Interviewer: Which surface does the binder cover? The target is a calmodulin-like protein from Mytilus, possibly one domain of it: MAEQGLSEEQIAAIKHAFAIYDRGGEGVILTREIGTLMKSLGYNVPKDELVDIMNEVDFEGKGTIGIQEFMSVMVNRSKEEAFSKKLIDAFRVFDVRGKGVVDTEVVRHIFSSMEEEMPNEEIEEMLKEAKIDRDGNIKYEDFVRQIVR

The starting nanobody, numbered sequentially like the target, is: QVQLVESGGGLVQAGDSLRLSCAASGRTSRIRAMAWFRQAPGKEREFVAAIRMRSGSTYYADSVRGRFTISKDNAKNTVNLRMNSLKSEDTAIYYCAAATRFSTKKLYEEDQYDYWGQGTQVTVSS

A model of the two together, with the target as the first chain:
Amino acid sequence: MAEQGLSEEQIAAIKHAFAIYDRGGEGVILTREIGTLMKSLGYNVPKDELVDIMNEVDFEGKGTIGIQEFMSVMVNRSKEEAFSKKLIDAFRVFDVRGKGVVDTEVVRHIFSSMEEEMPNEEIEEMLKEAKIDRDGNIKYEDFVRQIVR
Amino acid sequence: QVQLVESGGGLVQAGDSLRLSCAASGRTSRIRAMAWFRQAPGKEREFVAAIRMRSGSTYYADSVRGRFTISKDNAKNTVNLRMNSLKSEDTAIYYCAAATRFSTKKLYEEDQYDYWGQGTQVTVSS
Repeated sequence: MAEQGLSEEQIAAIKHAFAIYDRGGEGVILTREIGTLMKSLGYNVPKDELVDIMNEVDFEGKGTIGIQEFMSVMVNRSKEEAFSKKLIDAFRVFDVRGKGVVDTEVVRHIFSSMEEEMPNEEIEEMLKEAKIDRDGNIKYEDFVRQIVR
Repeated sequence: QVQLVESGGGLVQAGDSLRLSCAASGRTSRIRAMAWFRQAPGKEREFVAAIRMRSGSTYYADSVRGRFTISKDNAKNTVNLRMNSLKSEDTAIYYCAAATRFSTKKLYEEDQYDYWGQGTQVTVSS
């Protein structure tokens, strides 16, 4: 559905892939197979994020999830990637050498320039949680992934 | 610094729909996630649904998935819970909660939320 940010083609592919892992035809897959299934759909998820996803979708620890649960994982991932891409593209403009880092002033600049105004206090709180290296630099792809989640 | 006010609760019949709203005021730009929890008589408060305010990612308890929809209204700093196909088991006080801390890893846990509303009663009769 367009509301969720997935095309009909994407939804069909997700349902098809889910059916392959639904071994009993009971409408469920193993929770631990989520990562492999997402990878087969082109989504490479770092292990720490995958653990978070599994805990969020199966917090009761049943060990299995249905198509509704898996679809919600894919919809959420799509929304997060769209938002992240927008920010990462903005950071890349300032990453002239392509090193994957920017300094904290670039971070302040980008967030102060957003369509939604962000007060300086909010920007500084965000920066307090960032992993800043000895040179005052931030790996912005990791930072964006953290703030989106 | 953040105040949350729930509305929309009431008495309905099984099978009916109801829409709860949570209006946030104060330092709302710091809100990273909003959630609904509920507490039925004699039971512990339990997670219902959550939304990440920047990405729009949504999360649901198994007991409400497919029946309830959480959404946000960008213009009004409000979060809504549309509750369809209500059952008597949905009878509870519904609480709105907001998280302003950067870490929002386990949105189903109460300790992730810094601010809470007063609650609104939903009663579903058969």

Designer: A largely acidic surface of helices and loops. The binder's CDR2 lies against target Glu56, Asn76, Lys79, Glu80, Phe83 and Arg149, while its framework and CDR3 meet target Phe59. Every structure and effect here is predicted, and none comes from binding measurements.

Interviewer: Give me a call on Ser55Gly with Ser57Pro: keep, cut, or indifferent?

Designer: Cut; predicted binding worsens. Both CDR2 serines touch target Glu80, and Ser57 hydrogen-bonds to it and to the Asn76 backbone. The mutant has no reliable placement. Losing hydroxyls or reshaping the loop could be responsible.

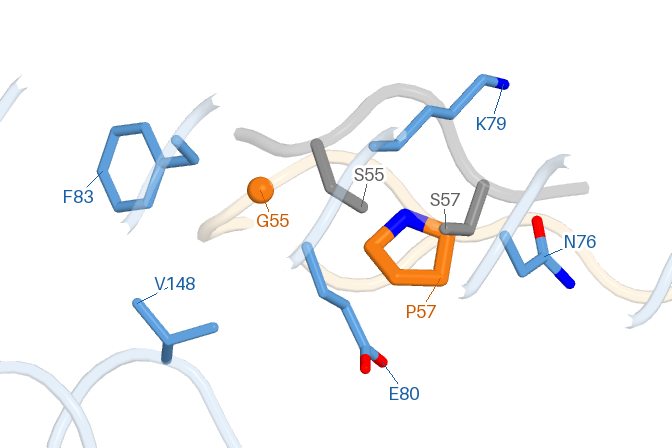
Ser55Gly and Ser57Pro near target Asn76, Lys79 and Glu80, with old side chains gray, new ones orange and target residues blue. In every panel, a dashed line is a polar contact in that particular model; the text follows the consensus of the predictions, so the two can differ.

Interviewer: Suppose someone swaps in Thr58Asp and Lys105Asn. Is that an upgrade?

Designer: Yes, a predicted upgrade, and both carry forward. In CDR2, Asp58 keeps the backbone hydrogen bond to target Asn76 and adds a salt bridge to Lys79. In CDR3, Asn105 rests against target Asp52, which the lysine only grazes. Either could contribute.

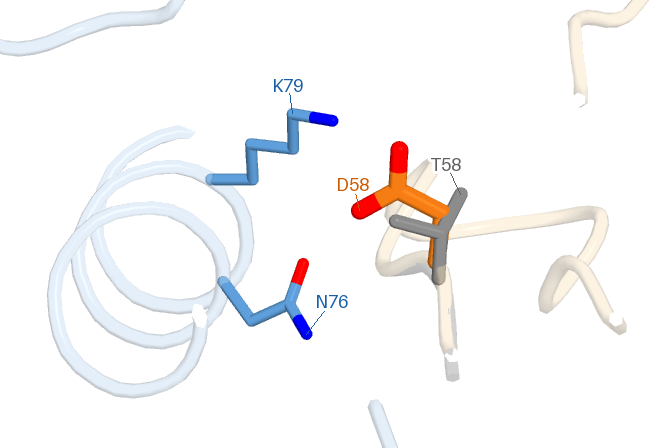
Thr58Asp beside target Asn76 and Lys79.

Interviewer: Does Arg52Tyr improve or worsen binding?

Designer: It worsens predicted binding sharply. CDR2's Arg52 forms a salt bridge with target Glu56 and lies against Arg149 despite their like charges. Tyrosine cannot make that bridge, which may explain why no dependable pose emerges.

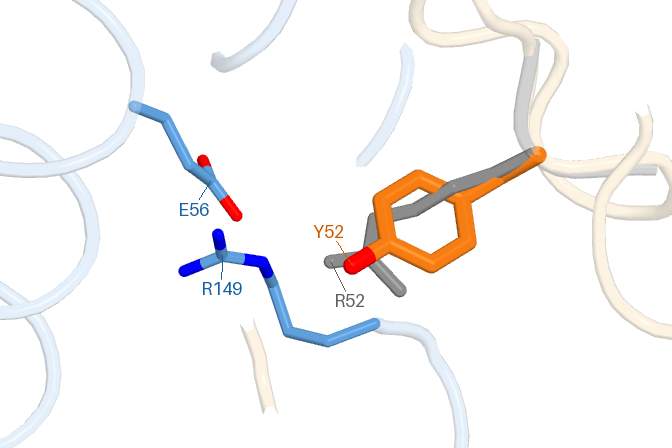
Arg52Tyr, laid onto the earlier pose, with target Glu56 and Arg149.

Interviewer: Your call on Arg32Ala with Phe102Asp?

Designer: Cut; modelled binding weakens. CDR1 loses Arg32's hydrogen bond to the target's Ile147 backbone. CDR3 trades Phe102's contacts with Met126, Glu129 and Ile147 for a potentially repulsive charge near Glu129. The effects can't be separated.

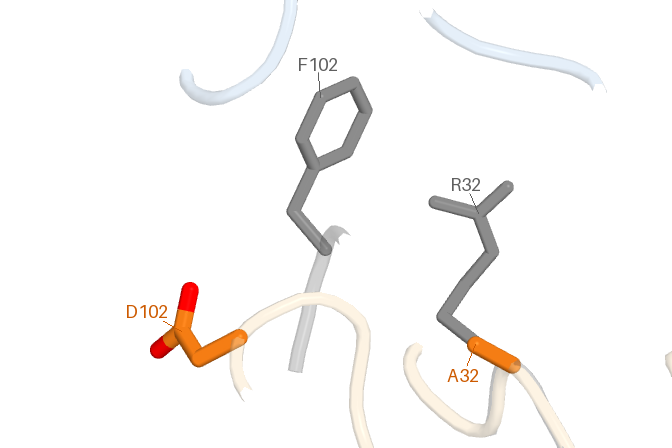
Arg32Ala and Phe102Asp, with the old binder laid onto the new pose and no target residue close enough to draw.

Interviewer: Would Asn105Asp with Tyr108Leu be an upgrade?

Designer: No, a predicted downgrade. Asp105 puts negative charge beside target Asp52. CDR3's Leu108 still touches target Phe59, but framework Phe47 loses that residue, and Arg65 loses its packing against target Glu69. Repulsion and looser packing are both plausible.

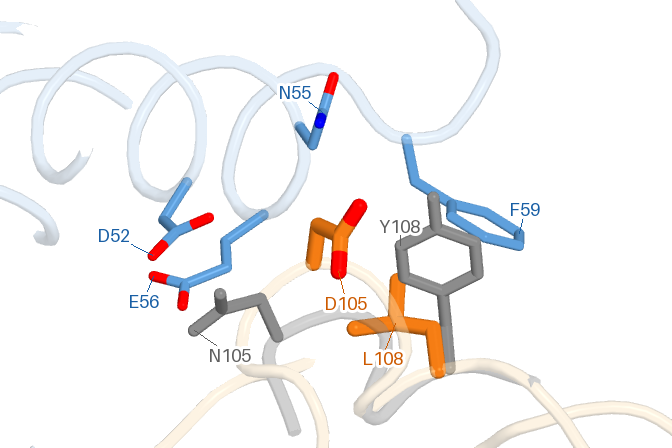
Asn105Asp and Tyr108Leu near target Asp52 and Phe59, with the old binder laid onto the new pose.

Interviewer: Can you tell me whether Ser55Ala helps or hurts?

Designer: It improves predicted binding and joins the best design so far. Alanine keeps serine's contact with target Glu80 and adds Phe83. A methyl group probably suits that aromatic neighbor better than a hydroxyl does.

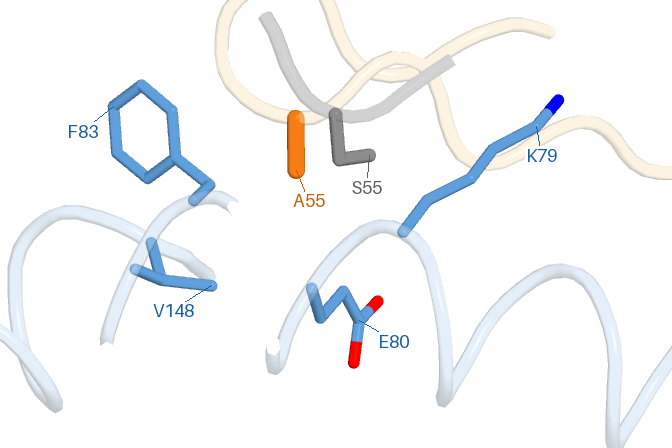
Ser55Ala beside target Glu80 and Phe83.

Interviewer: Keep or cut Leu107Trp?

Designer: Cut; computed binding worsens. This CDR3 leucine just brushes target Glu56, whereas tryptophan presses against it. Binder Arg52 switches its salt bridge from Glu56 to Glu80, and Phe47 loses target Phe59. The bulk seems to disturb existing contacts.

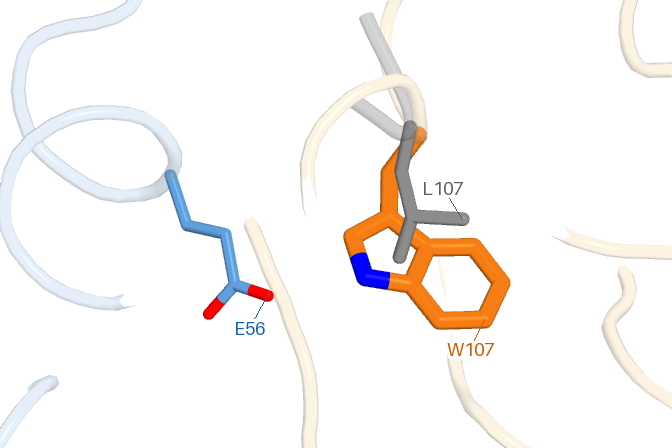
Leu107Trp beside target Glu56.

Interviewer: Suppose Asp58Val goes in. An upgrade?

Designer: No, a downgrade in the predictions. The backbone bond to target Asn76 survives, but the Lys79 salt bridge disappears, suggesting that the negative charge is useful here.

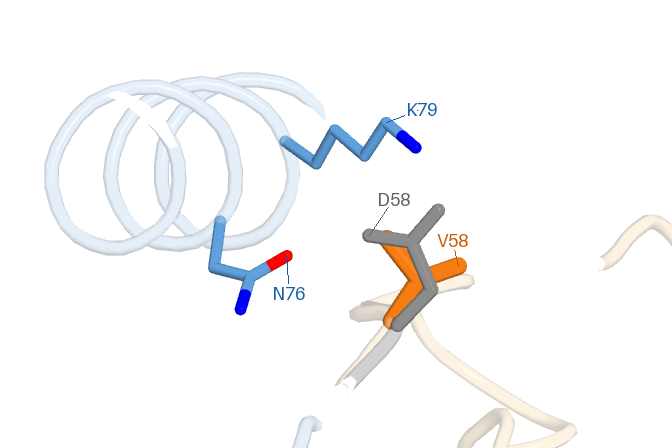
Asp58Val with target Asn76 and Lys79.

Interviewer: Is binding better or worse with Tyr59Pro?

Designer: Far worse, as predicted. Tyr59 in CDR2 lies against target Glu56, and the mutant has no trustworthy pose. Proline restricts the backbone and removes its amide hydrogen, so it may distort this stretch.

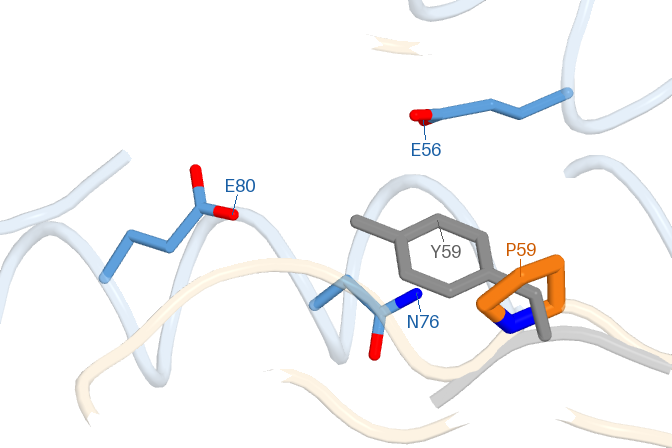
Tyr59Pro, laid onto the earlier pose, with target Glu56, Asn76 and Glu80.

Interviewer: What's the call on Arg101Lys with Asn105Leu?

Designer: Cut; binding is expected to weaken. Neither residue at CDR3 position 101 holds a steady contact. Leu105 gives up asparagine's hydrogen bond to target Asp52 and only skims the surface, while the Arg52 bridge to target Glu56 also goes. That makes leucine the likelier cause, though it isn't isolated.

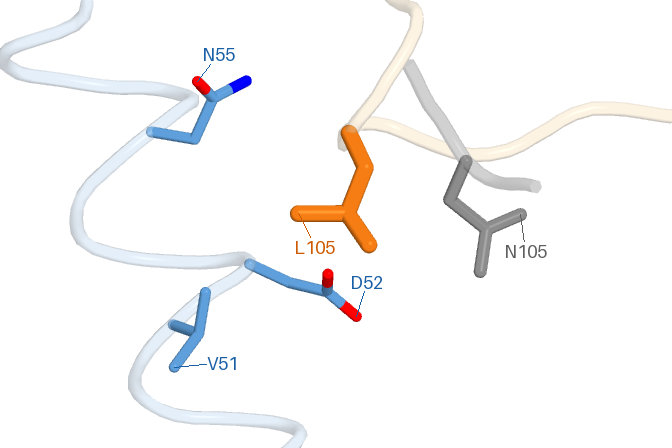
Asn105Leu near target Val51, Asp52 and Asn55, with the old binder laid onto the new pose.

Interviewer: Would Ser57Arg with Tyr59Gln be a step up?

Designer: No, a predicted step down. Arg57 replaces serine's hydrogen bond to target Glu80 with salt bridges to Glu56 and Glu80, and Gln59 still touches Glu56. These attractive-looking contacts don't explain the loss.

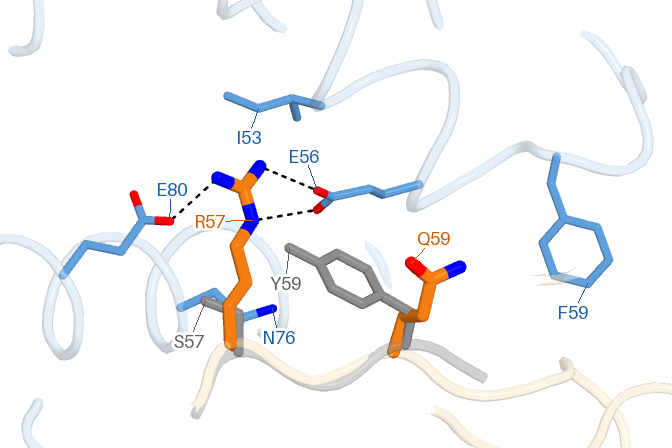
Ser57Arg and Tyr59Gln with target Glu56, Asn76 and Glu80.

Interviewer: Does Ser57Asn improve or worsen things?

Designer: It worsens modelled binding. Asparagine keeps the contact with target Asn76 and the hydrogen bond to Glu80, but binder Phe47, Arg52 and Asn105 each lose a contact. Even modest extra bulk may shift the binder.

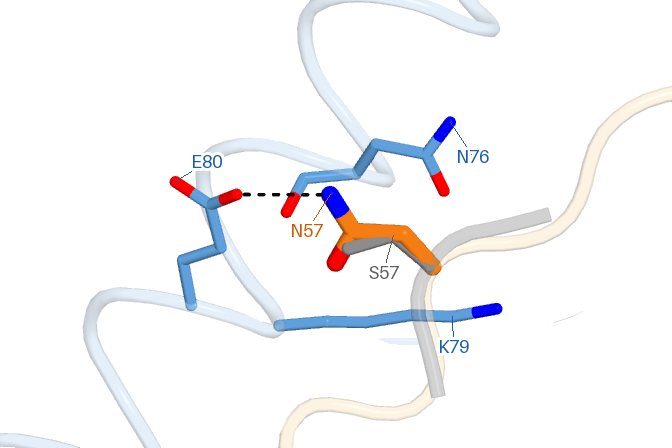
Ser57Asn near target Asn76, Lys79 and Glu80.

Interviewer: And Ser57Arg alone: keep or cut?

Designer: Cut; predicted binding falls steeply, with no convincing placement. Serine's spot between target Asn76 and Glu80 may be too tight. The milder loss alongside Tyr59Gln hints that a smaller neighbor leaves arginine some room.

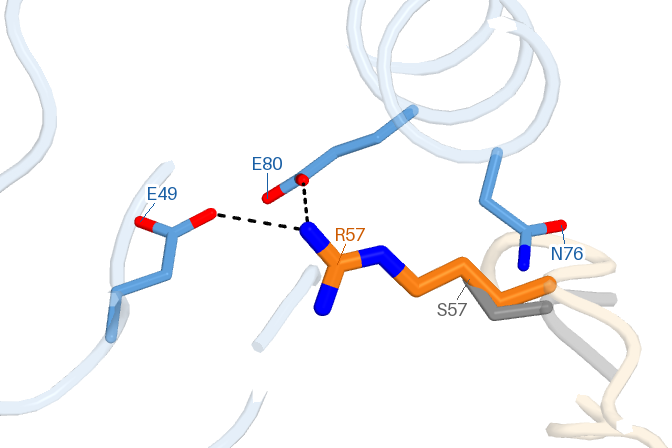
Ser57Arg with target Glu49, Asn76 and Glu80.

Interviewer: Suppose someone tries Ala55Lys. Is that an upgrade?

Designer: No, a large predicted downgrade. Alanine nestles against target Glu80 and Phe83, while the lysine mutant's position is uncertain. Its length, or its charge near target Lys79, may outweigh any attraction to Glu80.

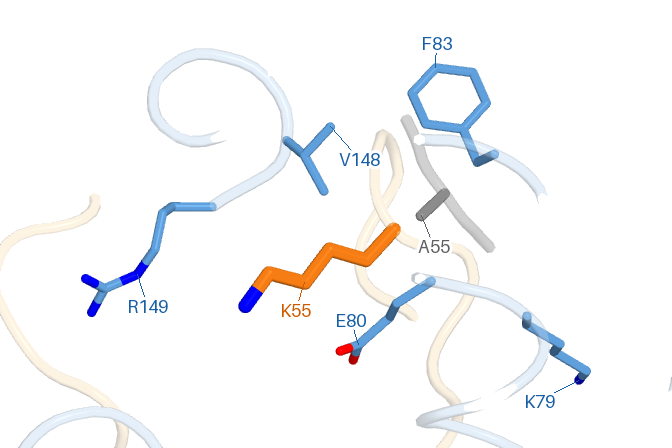
Ala55Lys among target Lys79, Glu80, Phe83 and Arg149.

Interviewer: Does Phe102Ser help or hurt?

Designer: It helps predicted binding and is carried forward. In the best design so far, Phe102 only grazes target Arg149. Serine hydrogen-bonds to Glu129, and binder Arg32 gains a bond to the Arg149 backbone, although Asn105 loses target Asp52. A neutral donor plausibly suits Glu129 better than the earlier aspartate.

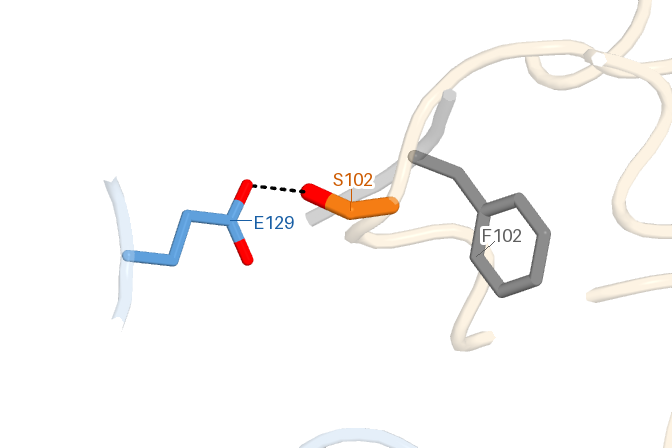
Phe102Ser beside target Glu129, with the old binder laid onto the new pose.

Interviewer: Give me a call on Arg52Tyr with Ala99Gly.

Designer: Cut; computed binding is much worse. Tyr52 touches target Glu56 without a salt bridge, and the binder sits differently. CDR3 position 99 has no stable contact either way. The earlier tyrosine result points toward position 52.

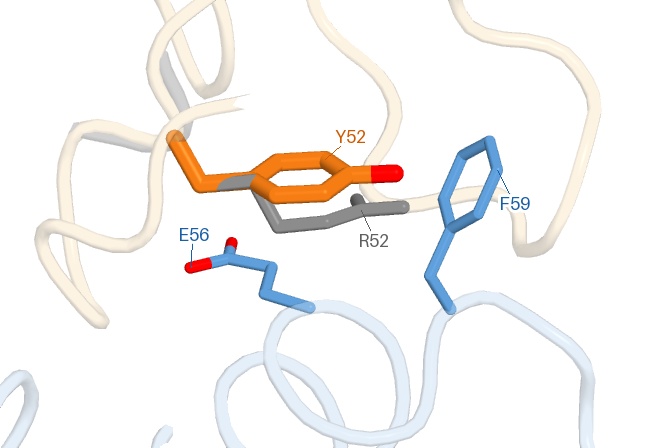
Arg52Tyr near target Glu56 and Phe59, with the old binder laid onto the new pose.

Interviewer: Would Arg52Leu with Asp58Asn be an upgrade?

Designer: No, a predicted downgrade. Leu52 still touches target Arg149, and Asn58 keeps the backbone bond to Asn76, but the bridges to Glu56 and Lys79 both vanish. Removing the like charge beside Arg149 apparently doesn't compensate.

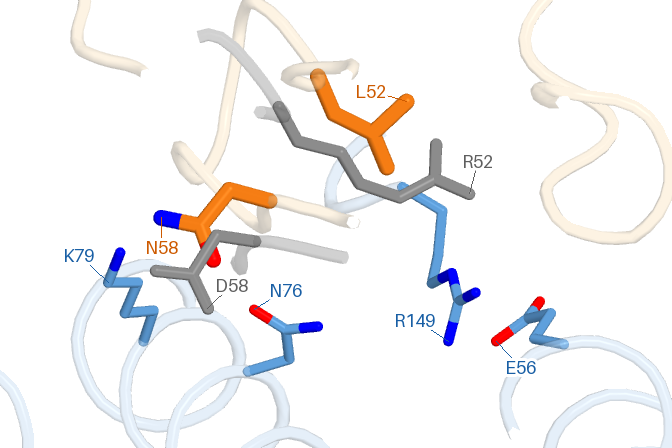
Arg52Leu and Asp58Asn with target Glu56, Asn76, Lys79 and Arg149.

Interviewer: Can you tell me whether Tyr59Ser improves or worsens binding?

Designer: It improves predicted binding, so it stays. Serine still touches target Glu56. Binder Ser57 gains packing against Glu80, Arg65 reaches Gln68, and Asn105 regains its hydrogen bond to Asp52, though Asn74 loses target Glu116. Shedding the ring without proline's constraint may let the binder settle.

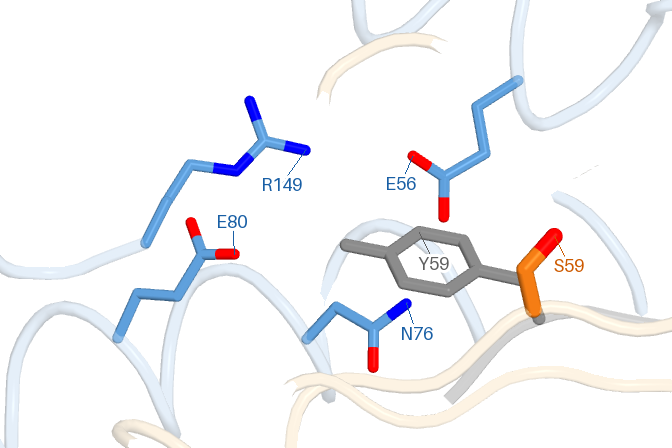
Tyr59Ser near target Glu56, Asn76, Glu80 and Arg149.

Interviewer: Which design is best overall?

Designer: The one with Ser55Ala, Thr58Asp, Tyr59Ser, Phe102Ser and Lys105Asn. It has a confidently modelled interface and far better predicted binding than the start: QVQLVESGGGLVQAGDSLRLSCAASGRTSRIRAMAWFRQAPGKEREFVAAIRMRAGSDSYADSVRGRFTISKDNAKNTVNLRMNSLKSEDTAIYYCAAATRSSTNKLYEEDQYDYWGQGTQVTVSS

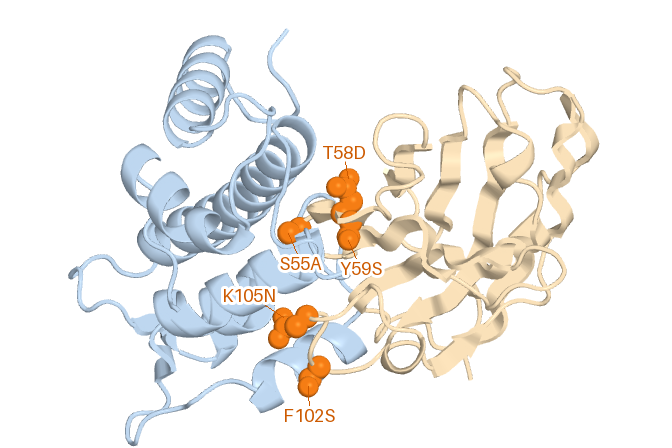
The final complex, with the target pale blue, the binder pale orange and changed side chains as orange spheres.

Interviewer: What does this target want from a binder?

Designer: The predictions favor a CDR2 with specific charges and small residues between them. Binder Arg52 pairs with target Glu56. Position 58 prefers aspartate near Lys79, although that bridge is absent from the final model. Position 55 suits alanine against Phe83, while 57 and 59 suit serine beside Glu80 and Glu56.

In CDR3, they favor neutral polar side chains at 102 and 105, facing target Glu129 and Asp52. Binder Phe47 and Tyr108 cover target Phe59, and Arg54 bridges to Glu122, though none is varied alone.

They argue against proline at 59, extra bulk at 55, 57 or 107, and replacing Arg52. Less firmly, they disfavor acids at 102 and 105. Even on this acidic surface, added positive charge can lower predicted binding, probably when the side chain lacks room.